Client: Which surface does my antibody Fv cover on its target, a DUF4224 domain-containing protein?

Target: MYLTAEQLSELTGLRPNQRAAIRRWLASRGWVFTTSATGFPQVLTRYHDARMMGQIAASQEQAAEIEPNYGAFAK

Starting design: VH: EVQLQQSGTVLARPGASVKMSCKASGYTSTDDTIHWVKQRPGQGLEWIGTIDIEETEASYNQKFKGKAKLTAVTSASTAYMEVSSLTNEDSAVYYCTRVSGGGYGPLDYWGQGTSVTVSS VL: DVLMTQTPLSLPVSLGDQASISCRSSQSFPKSNGNAFLEWYLQKPGQSPKLLIYKVSNRASGVPDRFSGSGSGTDFTLKISRVEAEDLGVYYCFQGDYQDTFGGGTKLEIK

The predicted pose of the binder on its target:
Amino acid sequence: MYLTAEQLSELTGLRPNQRAAIRRWLASRGWVFTTSATGFPQVLTRYHDARMMGQIAASQEQAAEIEPNYGAFAK
Amino acid sequence: EVQLQQSGTVLARPGASVKMSCKASGYTSTDDTIHWVKQRPGQGLEWIGTIDIEETEASYNQKFKGKAKLTAVTSASTAYMEVSSLTNEDSAVYYCTRVSGGGYGPLDYWGQGTSVTVSS
Amino acid sequence: DVLMTQTPLSLPVSLGDQASISCRSSQSFPKSNGNAFLEWYLQKPGQSPKLLIYKVSNRASGVPDRFSGSGSGTDFTLKISRVEAEDLGVYYCFQGDYQDTFGGGTKLEIK
């Protein structure tokens, strides 16, 4: 399930109909999302919840910080 | 200081089209979203649509789809609105107004308006 | 689509009076505690509209504290505690939670 326009508005502080601004807000902060055919940003609810709980790092930060250390991880 | 400068008064014939402009100055940001608003003489304000300057992405009030076309030139911080198939009902003042680059808020800056008169 | 109904259409006052303008929406705004994109604008004769209140109750920069906004759900109010001559004009409510919509306007005028 994807976040609603209202939930994205709550997250970003942006008006629900500001699709381009919401996409820029998400991209600049390393959020993972896809874009619908009408330009609506699609953020999975489960991903949002996990990230807000500190269980997932921003994709850019994750790439920059992880490479030296994750070669040693047992996963 | 942010200013929105709109193009001048238009006198037009029925069936023609008019293209008007809205140029932002004083704070140049491609993050701005420009809204267009119609006001007929003695009437209230009516939202037409919005355009994101950076993406040149428009969305419309259903009432104005096919009547109004929104475009922008990002490098010039200029939005355009074309109103087609003009009738007397299109005689109005047309305002552009801005939501700031973050898209957070209200319509905080307004252009002076472009008056369009359609006469037979 | 959301309809925004303002009452009254015309509000004659004496200078120094309190004025109250109502805006009622056809749909409830789901955001709580004044987080709706509900705004008030003043348009003076021959001028462009100017922002007064955003997010229900926040005054825009430079707006005197005699202006206050309140409300929730479907019912919103703009109050002017002491009307001054510079406050005369047409007041519009506006909502940005659905398809952007202005109210029909309320003309504040001197008796």

Consultant: Mainly two helical stretches near the N-terminus and the loop between them. The structures and binding effects here all come from computation, not from experiment. Numbering runs sequentially along each chain; antibody residues are marked heavy or light, and the rest are the target's.

Client: Is heavy Asp31Trp with heavy Thr33Lys harmful or helpful?

Consultant: Very harmful, the prediction says. In CDR-H1, heavy Asp31 forms a salt bridge and a backbone hydrogen bond with Arg24, while heavy Thr33 packs against and hydrogen-bonds to Gln18. The candidate has no reliable pose. Removing an acid and adding a base plausibly suits this arginine-rich surface poorly.

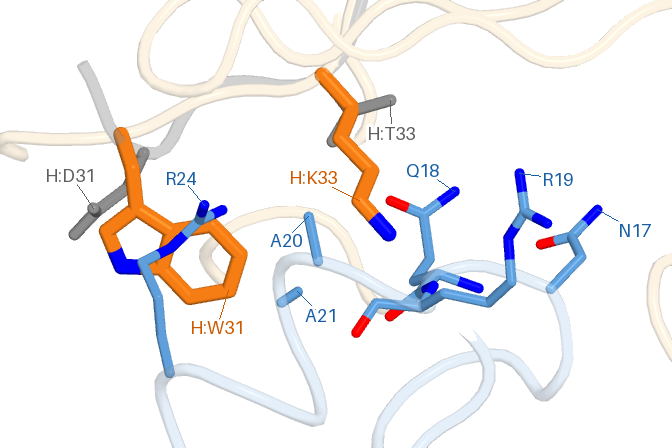
Heavy Asp31Trp and Thr33Lys overlaid on the earlier pose near Gln18 and Arg24, with old side chains gray, new ones orange and target residues blue. Each close-up shows one of several predicted models, with close polar atoms joined by dashes; only those that persist from model to model count as bonds in the text.

Client: Does heavy Glu54Gln at least equal the best design so far?

Consultant: Yes, it roughly matches it in predicted binding. This CDR-H2 glutamate only grazes Arg24; glutamine packs against it, and heavy Glu55 gains a salt bridge there. The charge seems dispensable, but without a gain the starting design stays.

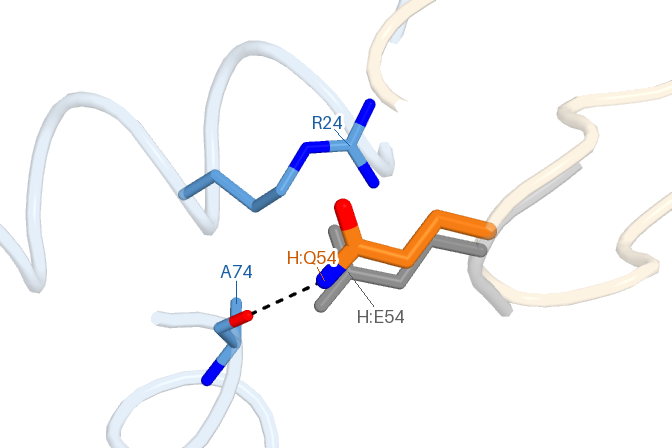
Heavy Glu54Gln beside Arg24.

Client: What is the expected effect of heavy Asp31Tyr?

Consultant: It is expected to diminish binding, and no dependable pose emerges. Tyrosine cannot reproduce the salt bridge to Arg24, which probably explains the loss.

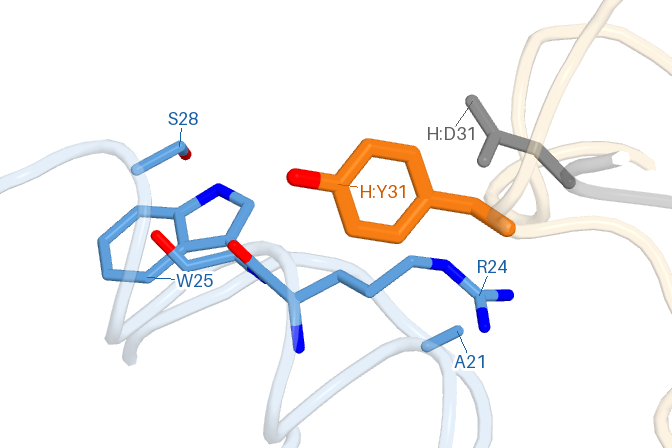
Heavy Asp31Tyr overlaid on the earlier pose near Arg24 and Trp25.

Client: Say whether light Phe37Glu hurts or helps.

Consultant: It hurts predicted binding. This CDR-L1 ring lies against Leu14, Arg15 and Pro16. Glutamate leaves the pose uncertain, suggesting that nonpolar packing matters more here than another acid near an arginine.

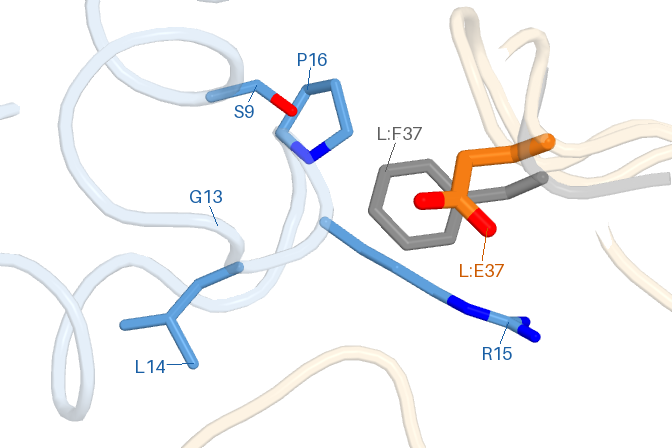
Light Phe37Glu beside Leu14, Arg15 and Pro16.

Client: Is heavy Asp52Ser with heavy Gly102Lys harmful or helpful?

Consultant: Harmful, by prediction, with no trustworthy pose. Heavy Asp52 in CDR-H2 packs on Ala20 and pairs with Arg24; heavy Gly102 in CDR-H3 brushes Leu14 and Ala21. Either the missing acid or the long, positive lysine could be responsible.

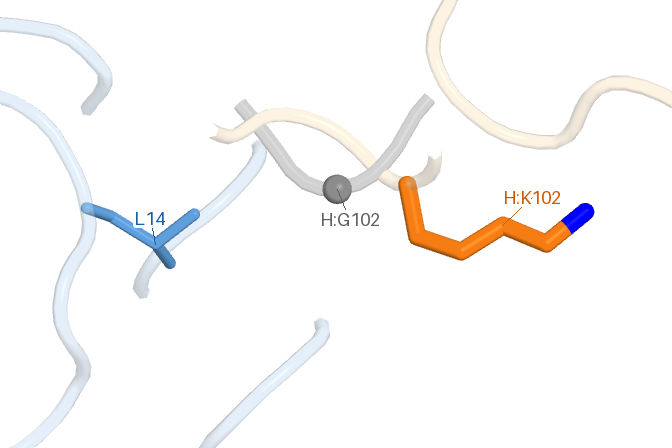
Heavy Gly102Lys overlaid on the earlier pose near Leu14.

Client: Does light Tyr98Arg hold up against the best design so far?

Consultant: Yes, it is predicted to be about level, and it is not kept. The CDR-L3 tyrosine hardly reaches Asn17. Arginine forms a salt bridge with Glu6, but heavy Gly103 loses its backbone hydrogen bond to Arg15, perhaps cancelling the benefit.

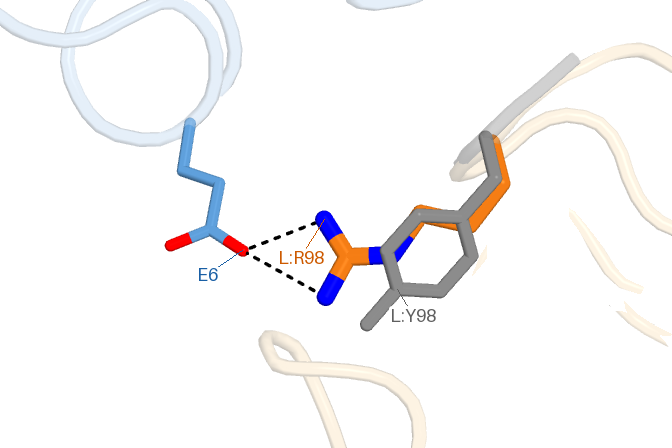
Light Tyr98Arg beside Glu6.

Client: Briefly, what should I expect from light Phe37Tyr?

Consultant: Much weaker predicted binding, without a reliable pose. Tyrosine adds only a hydroxyl, so the fit against Leu14, Arg15 and Pro16 may leave no room or partner for a polar tip.

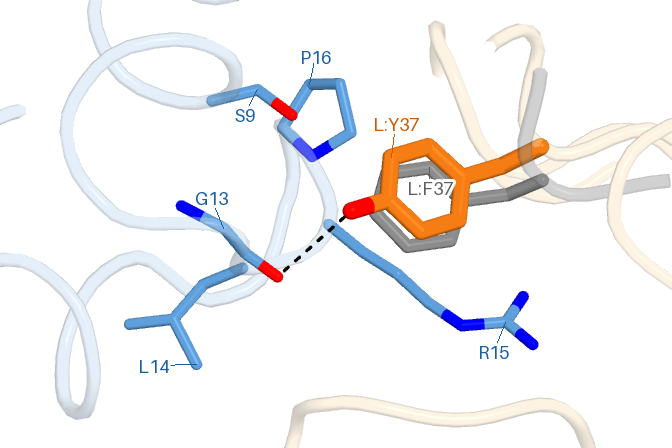
Light Phe37Tyr beside Leu14, Arg15 and Pro16.

Client: Do heavy Glu57Trp, heavy Ser59Lys and light Tyr98Ser together hurt or help?

Consultant: They hurt, in the prediction, and the pose becomes uncertain. Heavy Glu57 in CDR-H2 has a salt bridge to Arg23 to lose, whereas heavy Ser59 and light Tyr98 only skim Arg19 and Asn17, respectively. Charge mismatch is plausible, but no replacement is isolated.

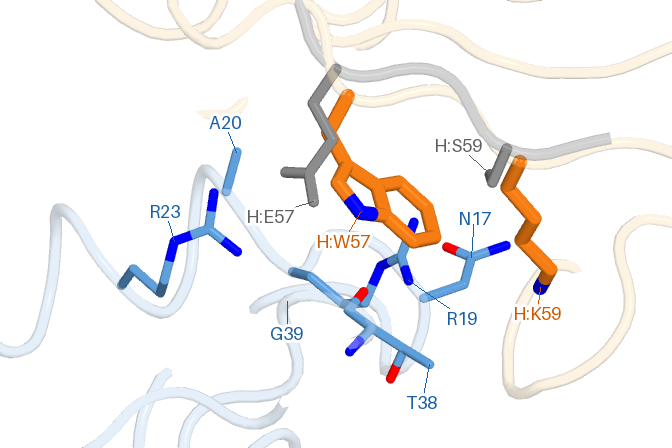
Heavy Glu57Trp and Ser59Lys overlaid on the earlier pose near Arg19 and Arg23.

Client: Is heavy Tyr104Thr with light Gly96Tyr harmful or helpful?

Consultant: Predicted to be harmful, with no dependable pose. Heavy Tyr104 in CDR-H3 covers Gly13 and Leu14, a reach threonine lacks. Light Gly96 sits at the edge of Arg15 and Pro16, where a ring might crowd the interface.

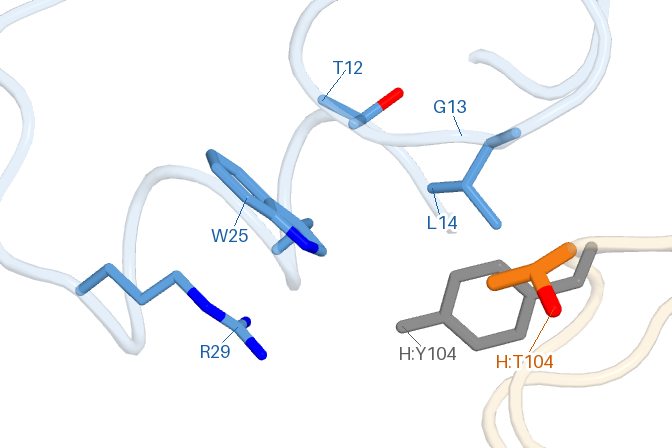
Heavy Tyr104Thr near Gly13 and Leu14.

Client: Does the candidate with heavy Val99Leu, Ser100Pro and Gly105Leu reach the standard of the best design so far?

Consultant: Yes, it is predicted to surpass it, and all these CDR-H3 replacements carry forward. Heavy Leu99 packs on Arg15 and Gln18, where valine only grazed Arg15. Heavy Pro100 brushes Gln18, and heavy Leu105 keeps the backbone hydrogen bond to Arg15.

New hydrogen bonds join heavy Ser59 to Arg19 and heavy Tyr104 to Gly13, while heavy Thr33 loses its hold on Gln18 and heavy Gly103 its bond to Arg15. Fuller packing and a stiffer loop may both contribute.

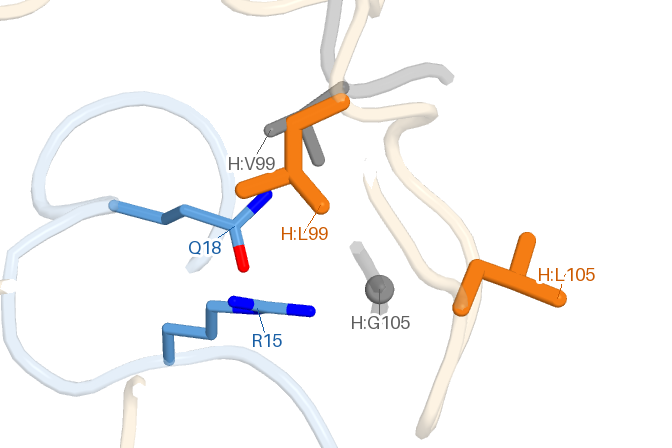
Heavy Val99Leu and Gly105Leu beside Arg15 and Gln18.

Client: What is the expected effect of heavy Thr33Leu?

Consultant: It is expected to diminish binding sharply. Leucine packs on Gln18, which threonine now scarcely meets, and heavy Thr30 gains a backbone bond to Arg24. However, heavy Leu99 comes away from Arg15 and Gln18, and heavy Glu54 from Arg24. The new contact seems to displace more useful ones.

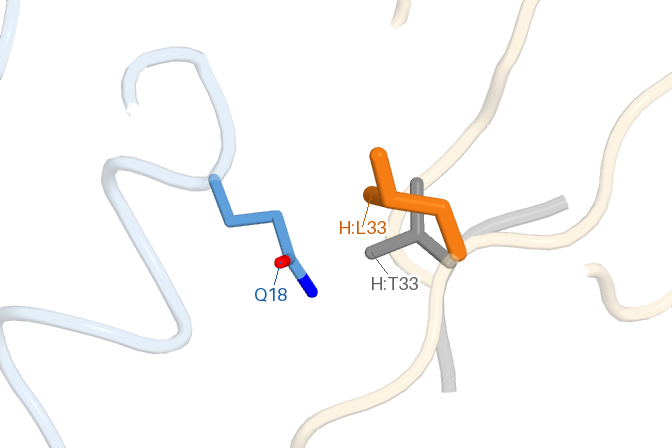
Heavy Thr33Leu beside Gln18.

Client: Say whether light Asp97Tyr with light Gln99Gly hurts or helps.

Consultant: The pair helps predicted binding and joins the best design so far. In CDR-L3, tyrosine packs on Glu6 and Pro16, where aspartate only brushed Pro16. Glycine just reaches Asn17, and light Lys31 loses its hydrogen bond to Ser9. A ring against proline is an attractive explanation, though glycine's flexibility could also matter.

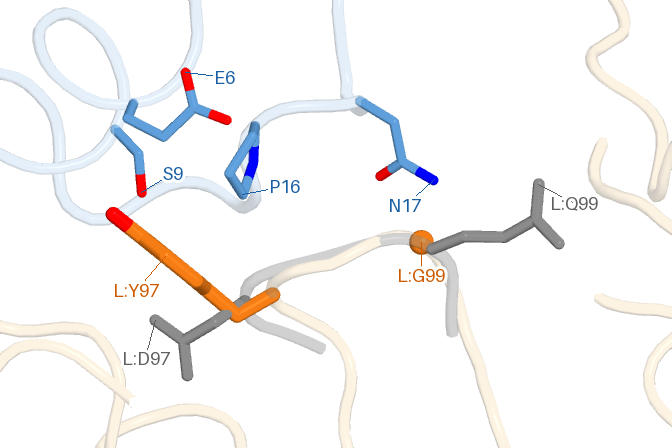
Light Asp97Tyr and Gln99Gly near Glu6, Pro16 and Asn17.

Client: Are heavy Gly103Asn, light Phe37Ala and light Tyr97His together harmful or helpful?

Consultant: Very harmful, as modelled. Light Ala37 keeps contact with Arg15 but loses Leu14, and light His97 loses Glu6 and hardly meets Pro16. Heavy Asn103 gains a backbone hydrogen bond to Gly13, and further polar contacts appear at Arg24 and Ser9, but these apparently cannot replace the aromatic packing.

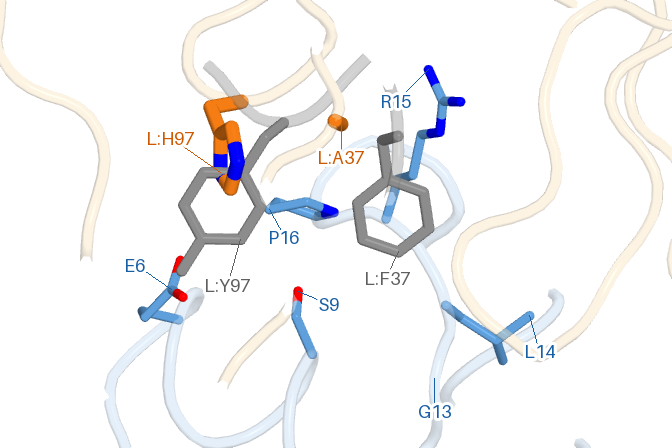
Light Phe37Ala and Tyr97His near Glu6, Leu14, Arg15 and Pro16.

Client: Does heavy Ala58Pro keep pace with the best design so far?

Consultant: No, its predicted binding falls far short. The backbone hydrogen bond from this CDR-H2 position to Arg19 disappears, as does the one from heavy Ser59, and heavy Leu99 loses its packing. Polar contacts form with Arg15, Gln18 and Arg23, but proline's constrained backbone probably shifts the fit unfavorably.

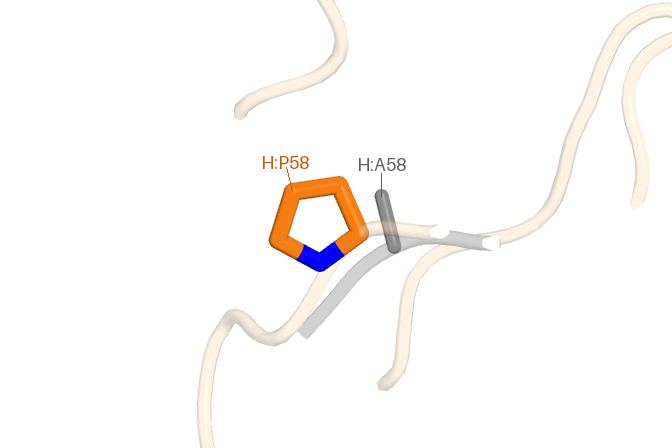
Heavy Ala58Pro, with no target residue near enough to be drawn.

Client: In short, what do you expect of heavy Leu105Asn with light Tyr97Gln?

Consultant: They are expected to diminish binding. Heavy Asn105 loses the backbone bond to Arg15, light Gln97 retains only a glancing contact with Pro16, and heavy Ala58 loses its bond to Arg19. Both replacements trade packing surface for an amide, so either could be the cause.

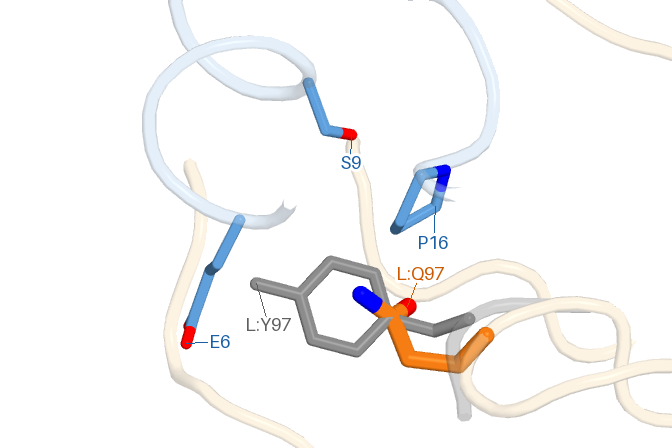
Light Tyr97Gln near Glu6 and Pro16.

Client: Does heavy Thr33Glu hurt or help?

Consultant: It helps, by prediction, and is carried forward. Threonine has no stable contact by now, whereas glutamate packs on Gln18 without dislodging heavy Leu99. Since leucine also reaches Gln18 yet fares much worse, polarity or negative charge may be the difference, although no salt bridge appears.

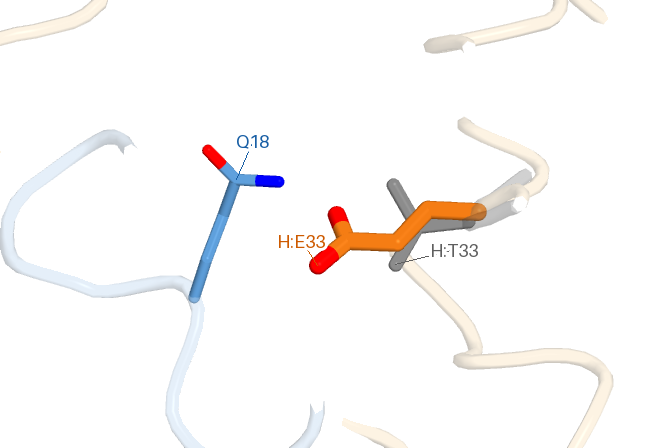
Heavy Thr33Glu beside Gln18.

Client: Are heavy Asp52Glu, heavy Tyr104Val and light Asn33Thr together harmful or helpful?

Consultant: Harmful to predicted binding. Heavy Glu52 preserves the contacts with Ala20 and Arg24, but heavy Val104 gives up the packing and backbone bond at Gly13. In CDR-L1, light Thr33 loses asparagine's hydrogen bonds to Ser9 and its packing on Glu10. Light Phe37 gains Pro16, while heavy-chain packing on Gln18, Arg19 and Ala20 thins. The valine and threonine seem the likelier causes.

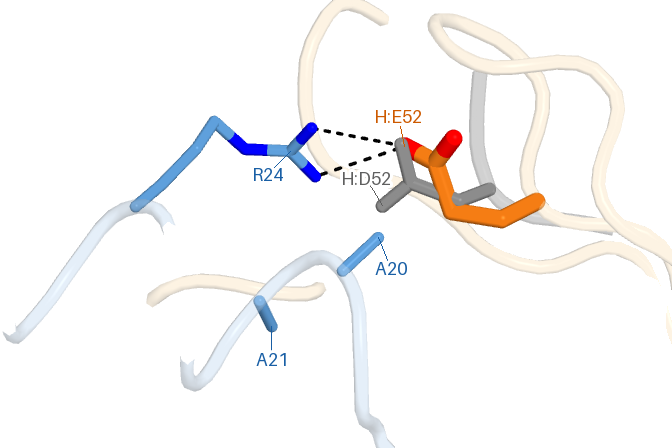
Heavy Asp52Glu near Ala20 and Arg24.

Client: Which design is best overall?

Consultant: The one carrying heavy Thr33Glu, Val99Leu, Ser100Pro and Gly105Leu, with light Asp97Tyr and Gln99Gly. It is predicted to bind far better than the start, with a confidently modelled interface.

Final design: VH: EVQLQQSGTVLARPGASVKMSCKASGYTSTDDEIHWVKQRPGQGLEWIGTIDIEETEASYNQKFKGKAKLTAVTSASTAYMEVSSLTNEDSAVYYCTRLPGGGYLPLDYWGQGTSVTVSS VL: DVLMTQTPLSLPVSLGDQASISCRSSQSFPKSNGNAFLEWYLQKPGQSPKLLIYKVSNRASGVPDRFSGSGSGTDFTLKISRVEAEDLGVYYCFQGYYGDTFGGGTKLEIK

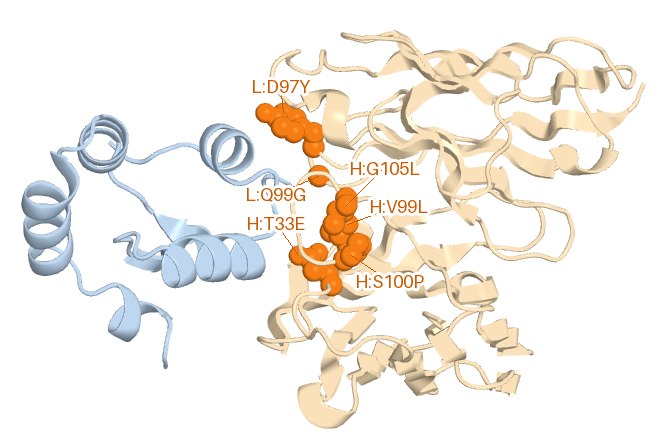
The final complex, with the target pale blue, the binder pale orange and side chains that differ from the start as orange spheres.

Client: What does this target want from a binder?

Consultant: The predictions favor acids facing its arginines: heavy Asp31 and Asp52 at Arg24, heavy Glu57 at Arg19 and Arg23, and light Glu39 at Arg15. Beside Gln18 they favor heavy Glu33. Along the target's loop they favor packing from heavy Leu99 and the rings of heavy Tyr104, light Phe37 and light Tyr97, though several of these are only assessed in combinations. Hydrogen bonds complete the interface, from heavy Ala58 and Ser59 to Arg19, heavy Leu105 to Arg15, light Asn33 to Ser9 and light Asp100 to Asn17.

They disfavor removing the acids at heavy 31, 52 and 57, shrinking those rings, adding polarity at light 37, and placing leucine at heavy 33 or proline at heavy 58. A new contact appears worthwhile only when the surrounding fit largely survives.